Engineer: The target is kynurenine formamidase.

Target sequence: MRIIDISMEIHADMVVYPGDPAPRFEQLSTLAEGEMNVSLLTMGSHTGTHVDAQLHISDQGRSVADLPLDSLYGPCEVLDLTGVGRVIHAKHLQGQDIDYGSIVLLKTRNSLEQYESFREDYTYLSEDAAQYLVDKGLRTLGIDYLSVEAQEGSGRVHELLVQRMTVFESLYLKDVQPGRYIFCGLPLKLRTDGAPVRAILIEA

Starting minibinder sequence: SRKVRLELESNRATYEIKRLIMEDPDAKDARQVKLEYYRALLAAQKQGASAESILALTEKYLGEVAEAIARHRVEKARREG

This is the structural model for those sequences.
Amino acid sequence: MRIIDISMEIHADMVVYPGDPAPRFEQLSTLAEGEMNVSLLTMGSHTGTHVDAQLHISDQGRSVADLPLDSLYGPCEVLDLTGVGRVIHAKHLQGQDIDYGSIVLLKTRNSLEQYESFREDYTYLSEDAAQYLVDKGLRTLGIDYLSVEAQEGSGRVHELLVQRMTVFESLYLKDVQPGRYIFCGLPLKLRTDGAPVRAILIEA
Amino acid sequence: SRKVRLELESNRATYEIKRLIMEDPDAKDARQVKLEYYRALLAAQKQGASAESILALTEKYLGEVAEAIARHRVEKARREG
Repeated sequence: MRIIDISMEIHADMVVYPGDPAPRFEQLSTLAEGEMNVSLLTMGSHTGTHVDAQLHISDQGRSVADLPLDSLYGPCEVLDLTGVGRVIHAKHLQGQDIDYGSIVLLKTRNSLEQYESFREDYTYLSEDAAQYLVDKGLRTLGIDYLSVEAQEGSGRVHELLVQRMTVFESLYLKDVQPGRYIFCGLPLKLRTDGAPVRAILIEA
Repeated sequence: SRKVRLELESNRATYEIKRLIMEDPDAKDARQVKLEYYRALLAAQKQGASAESILALTEKYLGEVAEAIARHRVEKARREG
């Protein structure tokens, strides 16, 4: 059994989506003061590798704490979309073998070009691609950048996907070969719209 | 601290921009203004702009998005009767 860490490190200088809060870590007590080391963590609910819950797009939506566990853990397929340019369209997915009710992770050019700063030219899903994935009945979708949606988007791609499935963003897939794995992306059990996740893949 | 408070205000204003657009997703001019905002924000951050400057920038673009949404709503009402 081999375990692959597919999470971004969370640190004060990490990349965040423009306009999102930066993480902060404040030391409240130290060994030097004769105490234990204790830190206060302050971060956005969508920091680094994270999961989106329906509450992200609707006040009536379920929180992270209420996400189905089988959408956070189970067999998954990592698809090779590294040959797609900036925009993933339905045509790029129609040639892939996507099973109903599956967990699908998209490895794109983002994994080949990840840097410490935000890239405006990141690969994202068009609305037609999002609709196609909804029609395929996915349980869970993950992507290797800070957003599934274009910066100029209306929020419609998020609405389509998050309303129907569990969505992971900022998966770190650089060292992952496309193929089949067991995905585990268990968040803290928070009653929030999103939560950071220590995401992993397990090889049998 | 004052810097942290200003940064949180900027984050909240950015999310208000997003909320306005989600309520009227067909407002193409508003979506374009949001894209221009992100480009201006990234440039300002690269230049080391102060928290005050970033908040002022964000509030300016929030106003422009709100105006674009208002124009869109008037046009939409005329089309729909």

Analyst: All structures and binding changes here are computed predictions, not laboratory measurements.

Engineer: Is the prediction a gain, a loss or no change from Tyr15His, in the binder's first helix?

Analyst: No change, so the starting design stays. Tyrosine rests against the target's Asp20 and hydrogen-bonds to it. The smaller histidine keeps only the bond, which suggests that the packing adds little.

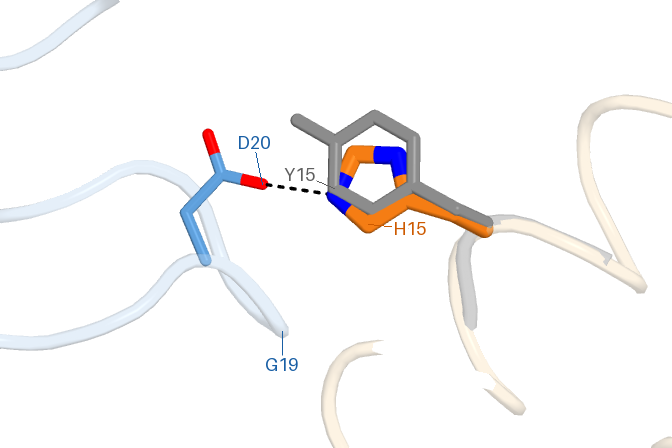
Tyr15His beside target Gly19 and Asp20, with the old side chain gray, the new one orange and target residues blue. Only one of the repeated predictions is pictured each time, with dashes for its possible hydrogen bonds; the text follows the consensus of the predictions, so the two can differ.

Engineer: Tag Met22Tyr, in the same helix, as better, worse or a tie.

Analyst: Worse, by prediction, and it is dropped. Methionine only grazes target Ser154, Gly155 and Glu159, whereas tyrosine hydrogen-bonds to Glu159. Accommodating a rigid ring may cost more than that bond returns.

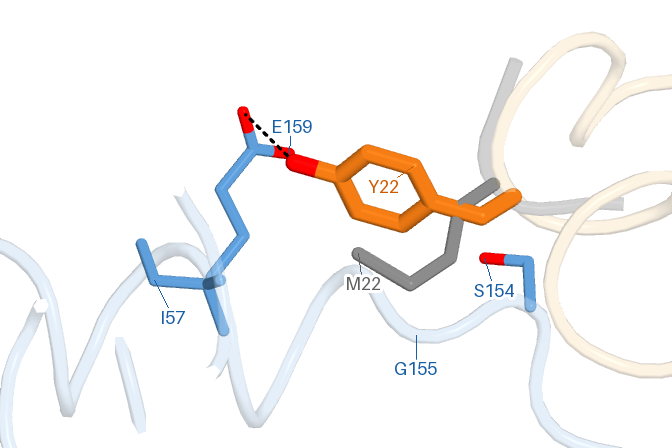
Met22Tyr with target Ile57, Ser154, Gly155 and Glu159.

Engineer: How would binding shift if the second helix took on Tyr38His?

Analyst: It is predicted to strengthen, making this the best design so far. Histidine preserves tyrosine's packing against target Tyr17, Pro18 and Gln151 and adds a hydrogen bond to Gln151. A compact polar ring seems to suit this spot, even though binder Tyr15 stops packing against target Asp20.

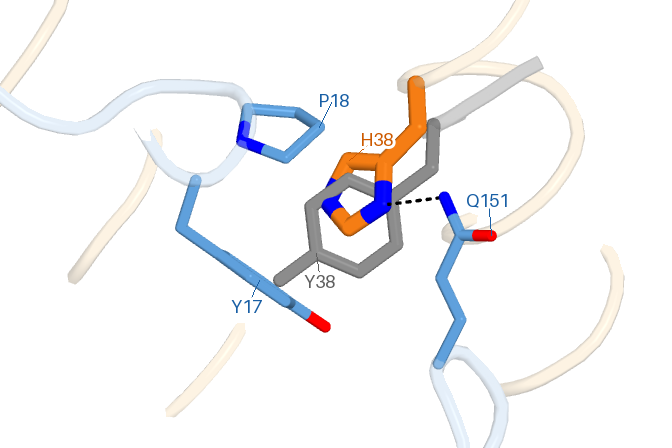
Tyr38His with target Tyr17, Pro18 and Gln151.

Engineer: Tell me whether a candidate with Val4Ile in the first helix and Leu42Ile in the second gains or loses affinity.

Analyst: Neither; predicted affinity is about the same, and the pair is not kept. Ile4 sits against target Arg24, which valine only brushes in the best design so far. Ile42 meets target Pro18 and Phe118 as leucine does, so similar hydrophobic side chains appear to do similar work.

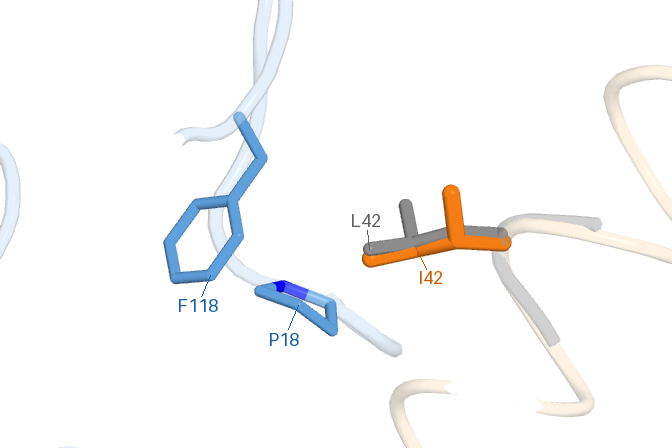
Leu42Ile with target Pro18 and Phe118.

Engineer: Classify binding after Glu7Arg, in the first helix, as increased, decreased or unchanged.

Analyst: Sharply decreased in the prediction, so Glu7 stays. Glutamate lightly touches target Arg24, while arginine finds no lasting contact. Swapping a negative charge for a positive one near Arg24 plausibly turns attraction into repulsion.

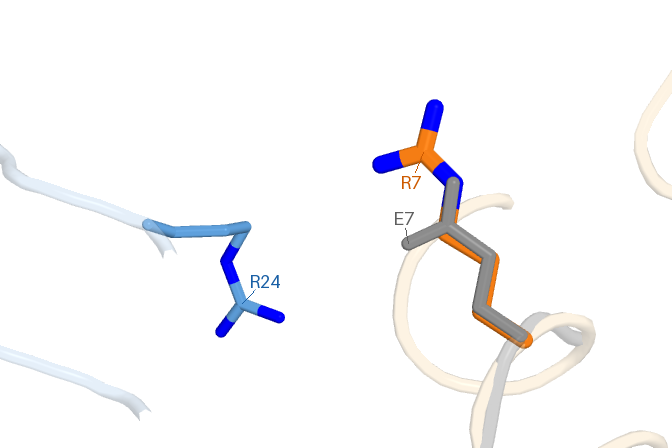
Glu7Arg with target Arg24.

Engineer: Gain, loss or no change from Asp29Glu, in the second helix?

Analyst: No predicted change, and Asp29 remains. The mutation lengthens the side chain while keeping its charge, and neither version steadily touches the target.

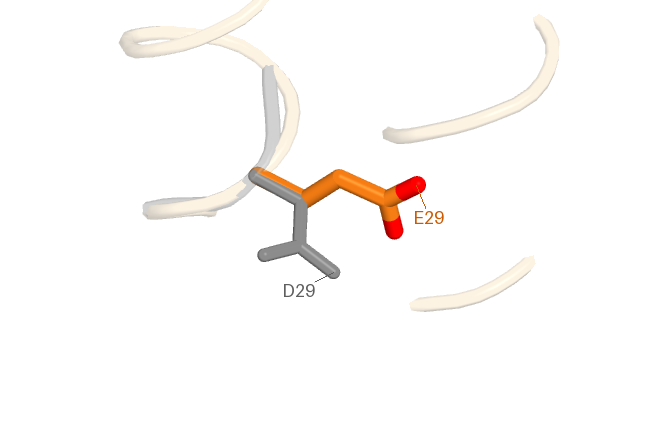
Asp29Glu, with no target residue close enough to draw.

Engineer: Is Glu16Arg, in the first helix, better, worse or a tie?

Analyst: Better, as modelled, so Arg16 joins His38 in the best design so far. Neither glutamate nor arginine holds a contact with the target here, so the contacts do not explain why this charge reversal helps.

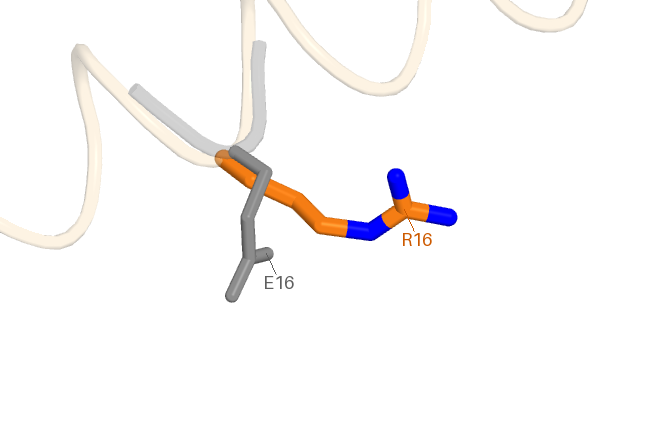
Glu16Arg, with no target residue near enough to show.

Engineer: What would happen to binding with Leu41Phe, in the second helix?

Analyst: It is expected to weaken, so Leu41 stays. Leucine lies against target Pro18. Phenylalanine reaches Gly19 as well, but binder His38 loses its packing against target Gln151. The larger ring may disturb its neighbor's fit.

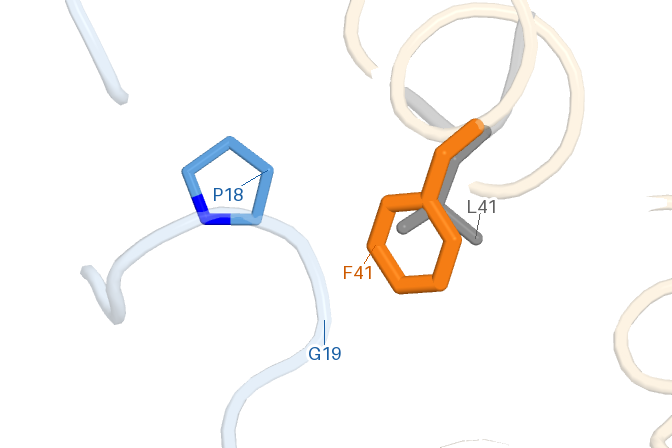
Leu41Phe with target Pro18 and Gly19.

Engineer: Does the His38Leu candidate gain or lose affinity?

Analyst: It loses a great deal of predicted affinity, and His38 is retained. Leucine still touches target Gln151 but gives up the hydrogen bond to it and the packing against Tyr17 and Pro18. Binder Arg31 also lets go of target Glu152, while binder Leu42 picks up target Glu120. Since tyrosine and histidine each reach Tyr17 and Pro18, a flat ring probably matters here.

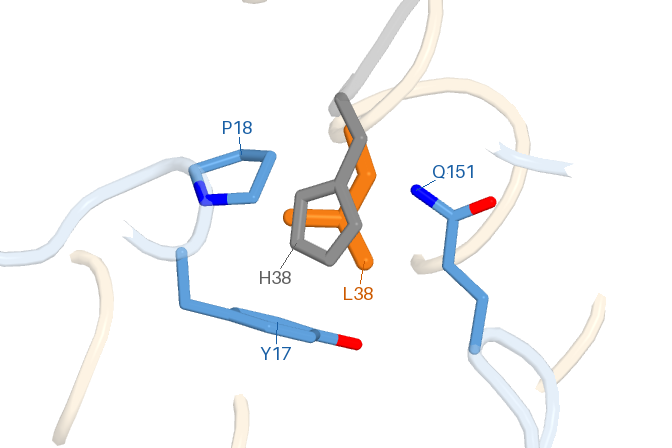
His38Leu with target Tyr17, Pro18 and Gln151.

Engineer: Is binding increased, decreased or unchanged with Lys34Gln in the second helix plus Glu64Arg in the third?

Analyst: Essentially unchanged in the prediction, and neither is carried forward. Lysine hydrogen-bonds to the target backbone at Gln151 and Gly153. Glutamine keeps only the Gln151 bond, and binder His38 no longer packs against that residue. Position 64 has no stable target contact before or after.

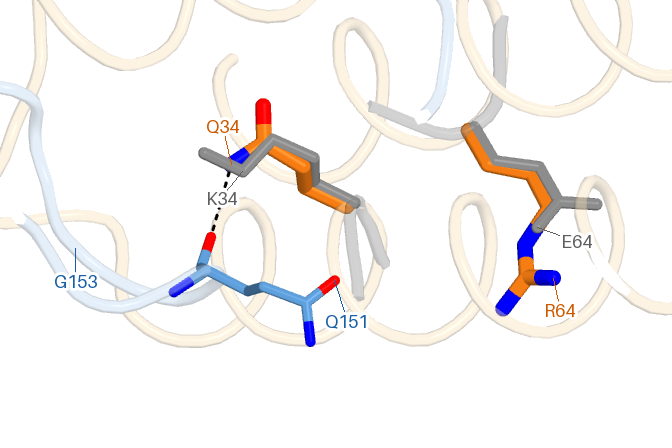
Lys34Gln and Glu64Arg, with target Gln151 and Gly153.

Engineer: Does Ile21Trp, in the first helix, bring a gain, a loss or no change?

Analyst: A large predicted loss, so Ile21 stays. Isoleucine rests on target Ser154, and tryptophan spreads across Glu152, Gly153 and Ser154. Meanwhile binder Arg31 loses its bond to the Glu152 backbone and its packing against Ser154, and binder Met22 parts from target Glu159. The bulky ring seems to displace useful neighbors.

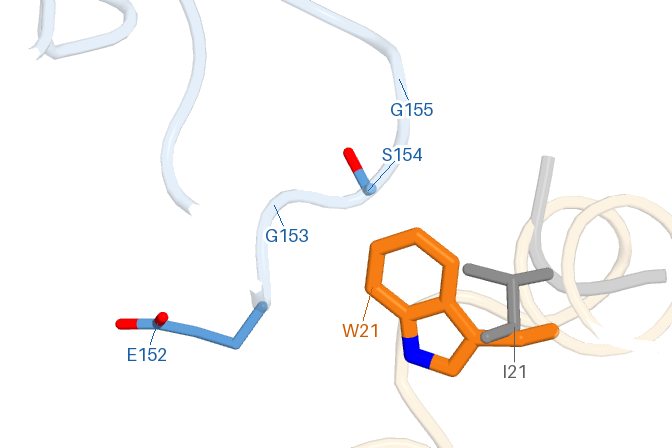
Ile21Trp with target Glu152, Gly153, Ser154 and Gly155.

Engineer: Better, worse or a tie for Lys34Gln alone?

Analyst: A predicted tie, leaving the best design so far as it is. Again the backbone bond to target Gln151 survives, while the bond to Gly153 goes, along with binder His38's packing against Gln151. Those lost contacts appear dispensable.

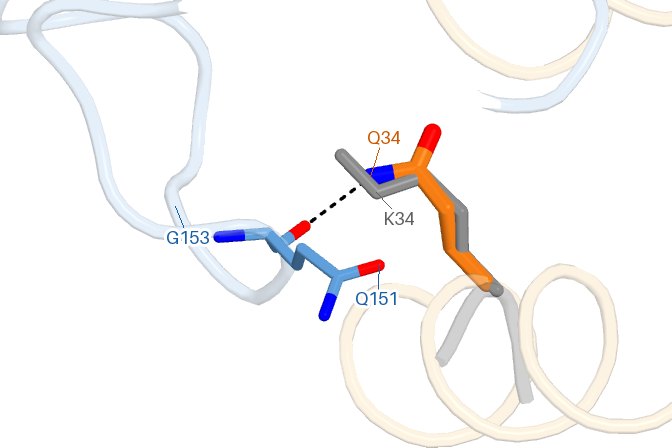
Lys34Gln with target Gln151 and Gly153.

Engineer: How would binding respond to Lys34Tyr together with Leu42Val?

Analyst: It is predicted to weaken greatly, and the pair is discarded. Tyr34 merely skims target Tyr17 and Gln151, without lysine's backbone bonds. The shorter Val42 holds target Pro18 but no longer reaches Phe118. An awkward ring, reduced hydrophobic contact or both could be responsible; this candidate cannot separate them.

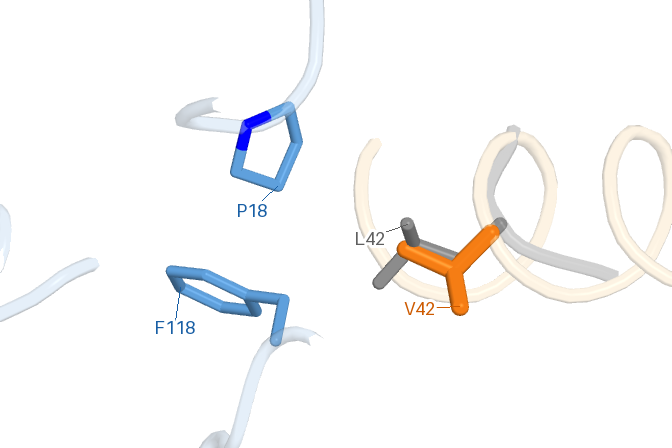
Leu42Val with target Pro18 and Phe118.

Engineer: Tell me whether Lys34Ser gains or loses affinity.

Analyst: Neither; computed affinity holds about level, and Lys34 stays. Serine has no persistent target contact, so even lysine's backbone bonds to target Gln151 and Gly153 seem to bring little net benefit. Tying down a long, flexible side chain may offset their value.

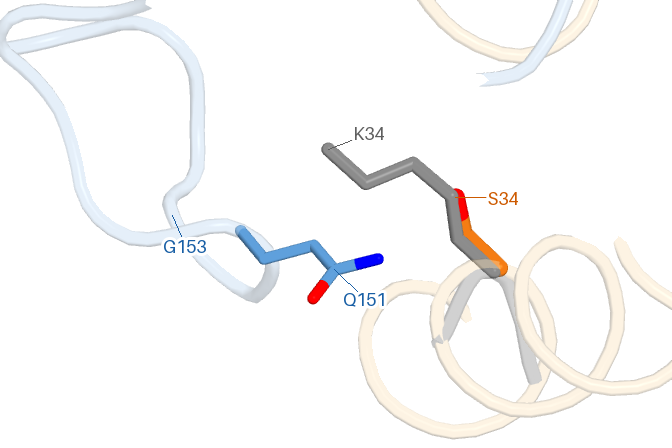
Lys34Ser with target Gln151 and Gly153.

Engineer: Classify binding with Asn11Ser, in the first helix: increased, decreased or unchanged?

Analyst: Decreased, by prediction, so Asn11 remains. Serine keeps the hydrogen bond to the backbone of target Gly19 but loses asparagine's packing against Pro21. That extra reach probably matters, and the loss comes despite binder Tyr15 settling back against target Asp20.

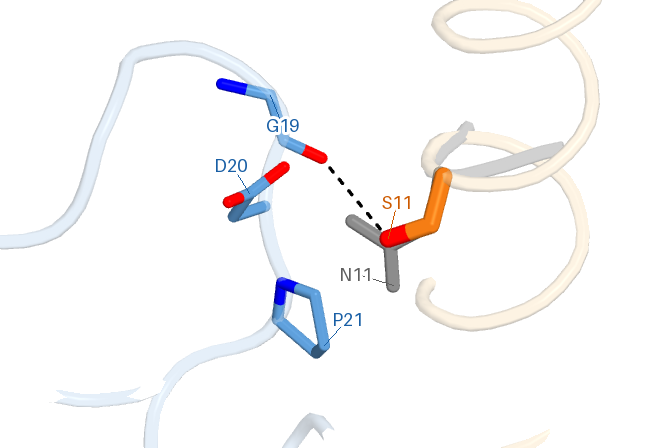
Asn11Ser with target Gly19, Asp20 and Pro21.

Engineer: Gain, loss or no change from Asn11Ala combined with the second helix's Arg31Asn?

Analyst: A large modelled loss, and neither is kept. Alanine's side chain cannot hydrogen-bond, and it only brushes target Gly19 and Pro21. Arg31 bonds to the backbone of target Glu152 and lies against Glu152 and Ser154, whereas the shorter asparagine scarcely reaches that loop. Contact fades at both sites, so the loss cannot be assigned to either mutation alone.

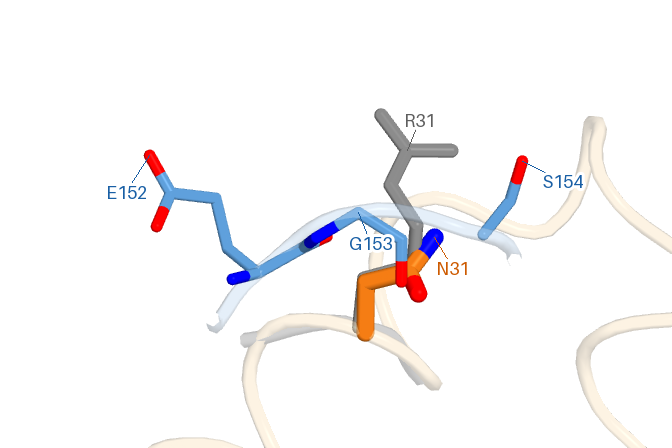
Arg31Asn with target Glu152, Gly153 and Ser154.

Engineer: Tag Val4Ile with Ala13Leu, both in the first helix, as better, worse or a tie.

Analyst: Better in the prediction, and both enter the best design so far. Position 4 rests against target Arg24 before and after, and position 13 has no steady target contact either way. Binder His38 and Arg39 lose packing against target Gln151 and Glu120, respectively. The contacts do not explain the gain, and neither mutation appears alone in any candidate, so the credit belongs to the pair.

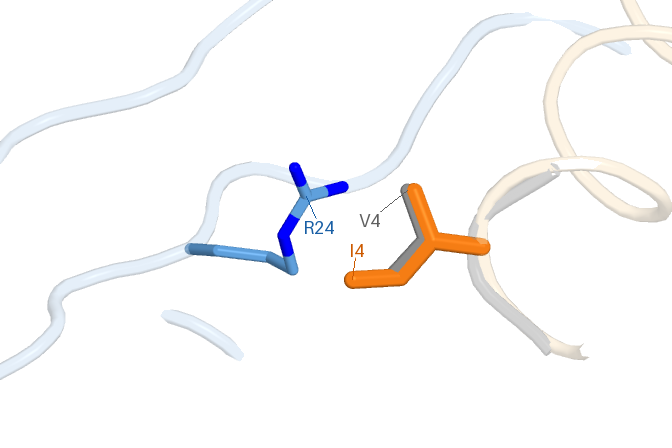
Val4Ile with target Arg24.

Engineer: Which design is best overall?

Analyst: The one carrying Val4Ile, Ala13Leu, Glu16Arg and Tyr38His. It is predicted to bind far better than the starting design, and its interface is modelled with confidence.

Final sequence: SRKIRLELESNRLTYRIKRLIMEDPDAKDARQVKLEYHRALLAAQKQGASAESILALTEKYLGEVAEAIARHRVEKARREG

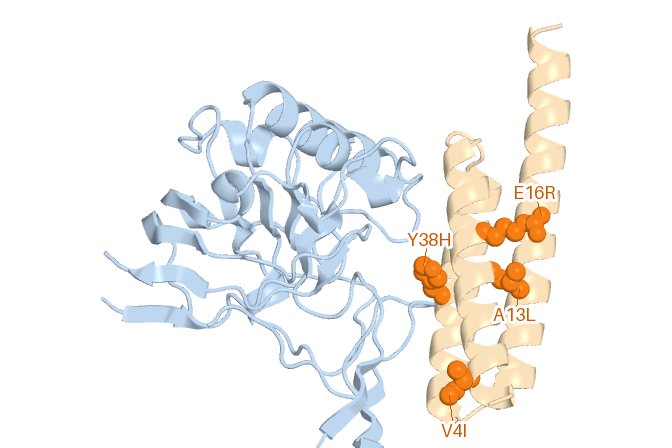
The final complex, with the target pale blue, the binder pale orange and side chains that differ from the start as orange spheres.

Engineer: What does this target want from a binder?

Analyst: The predictions favor two helices fitted against the target's loops at Tyr17 to Pro21 and Gln151 to Ser154. At binder position 38, they prefer histidine, whose ring meets target Tyr17 and Pro18 while hydrogen-bonding to Gln151. Position 11 suits a polar side chain long enough to bond to target Gly19 and touch Pro21, as asparagine does. A long arginine at 31 probably helps hold target Glu152, though no candidate isolates it.

Around these, the favored design places the medium-sized hydrophobic residues Ile21, Met22, Leu41 and Leu42, keeps Glu7 acidic near target Arg24, and pairs Arg39 with target Glu120 in a salt bridge. Binder position 15 tolerates histidine, and 34 tolerates glutamine or serine. The binder's Arg16 and its Ile4 and Leu13 pair are favored for reasons the contacts leave open.

The predictions argue against bulky aromatics at binder positions 21, 22 and 41, arginine at 7, leucine at 38 and a shorter side chain at 11. They also disfavor Lys34Tyr combined with Leu42Val.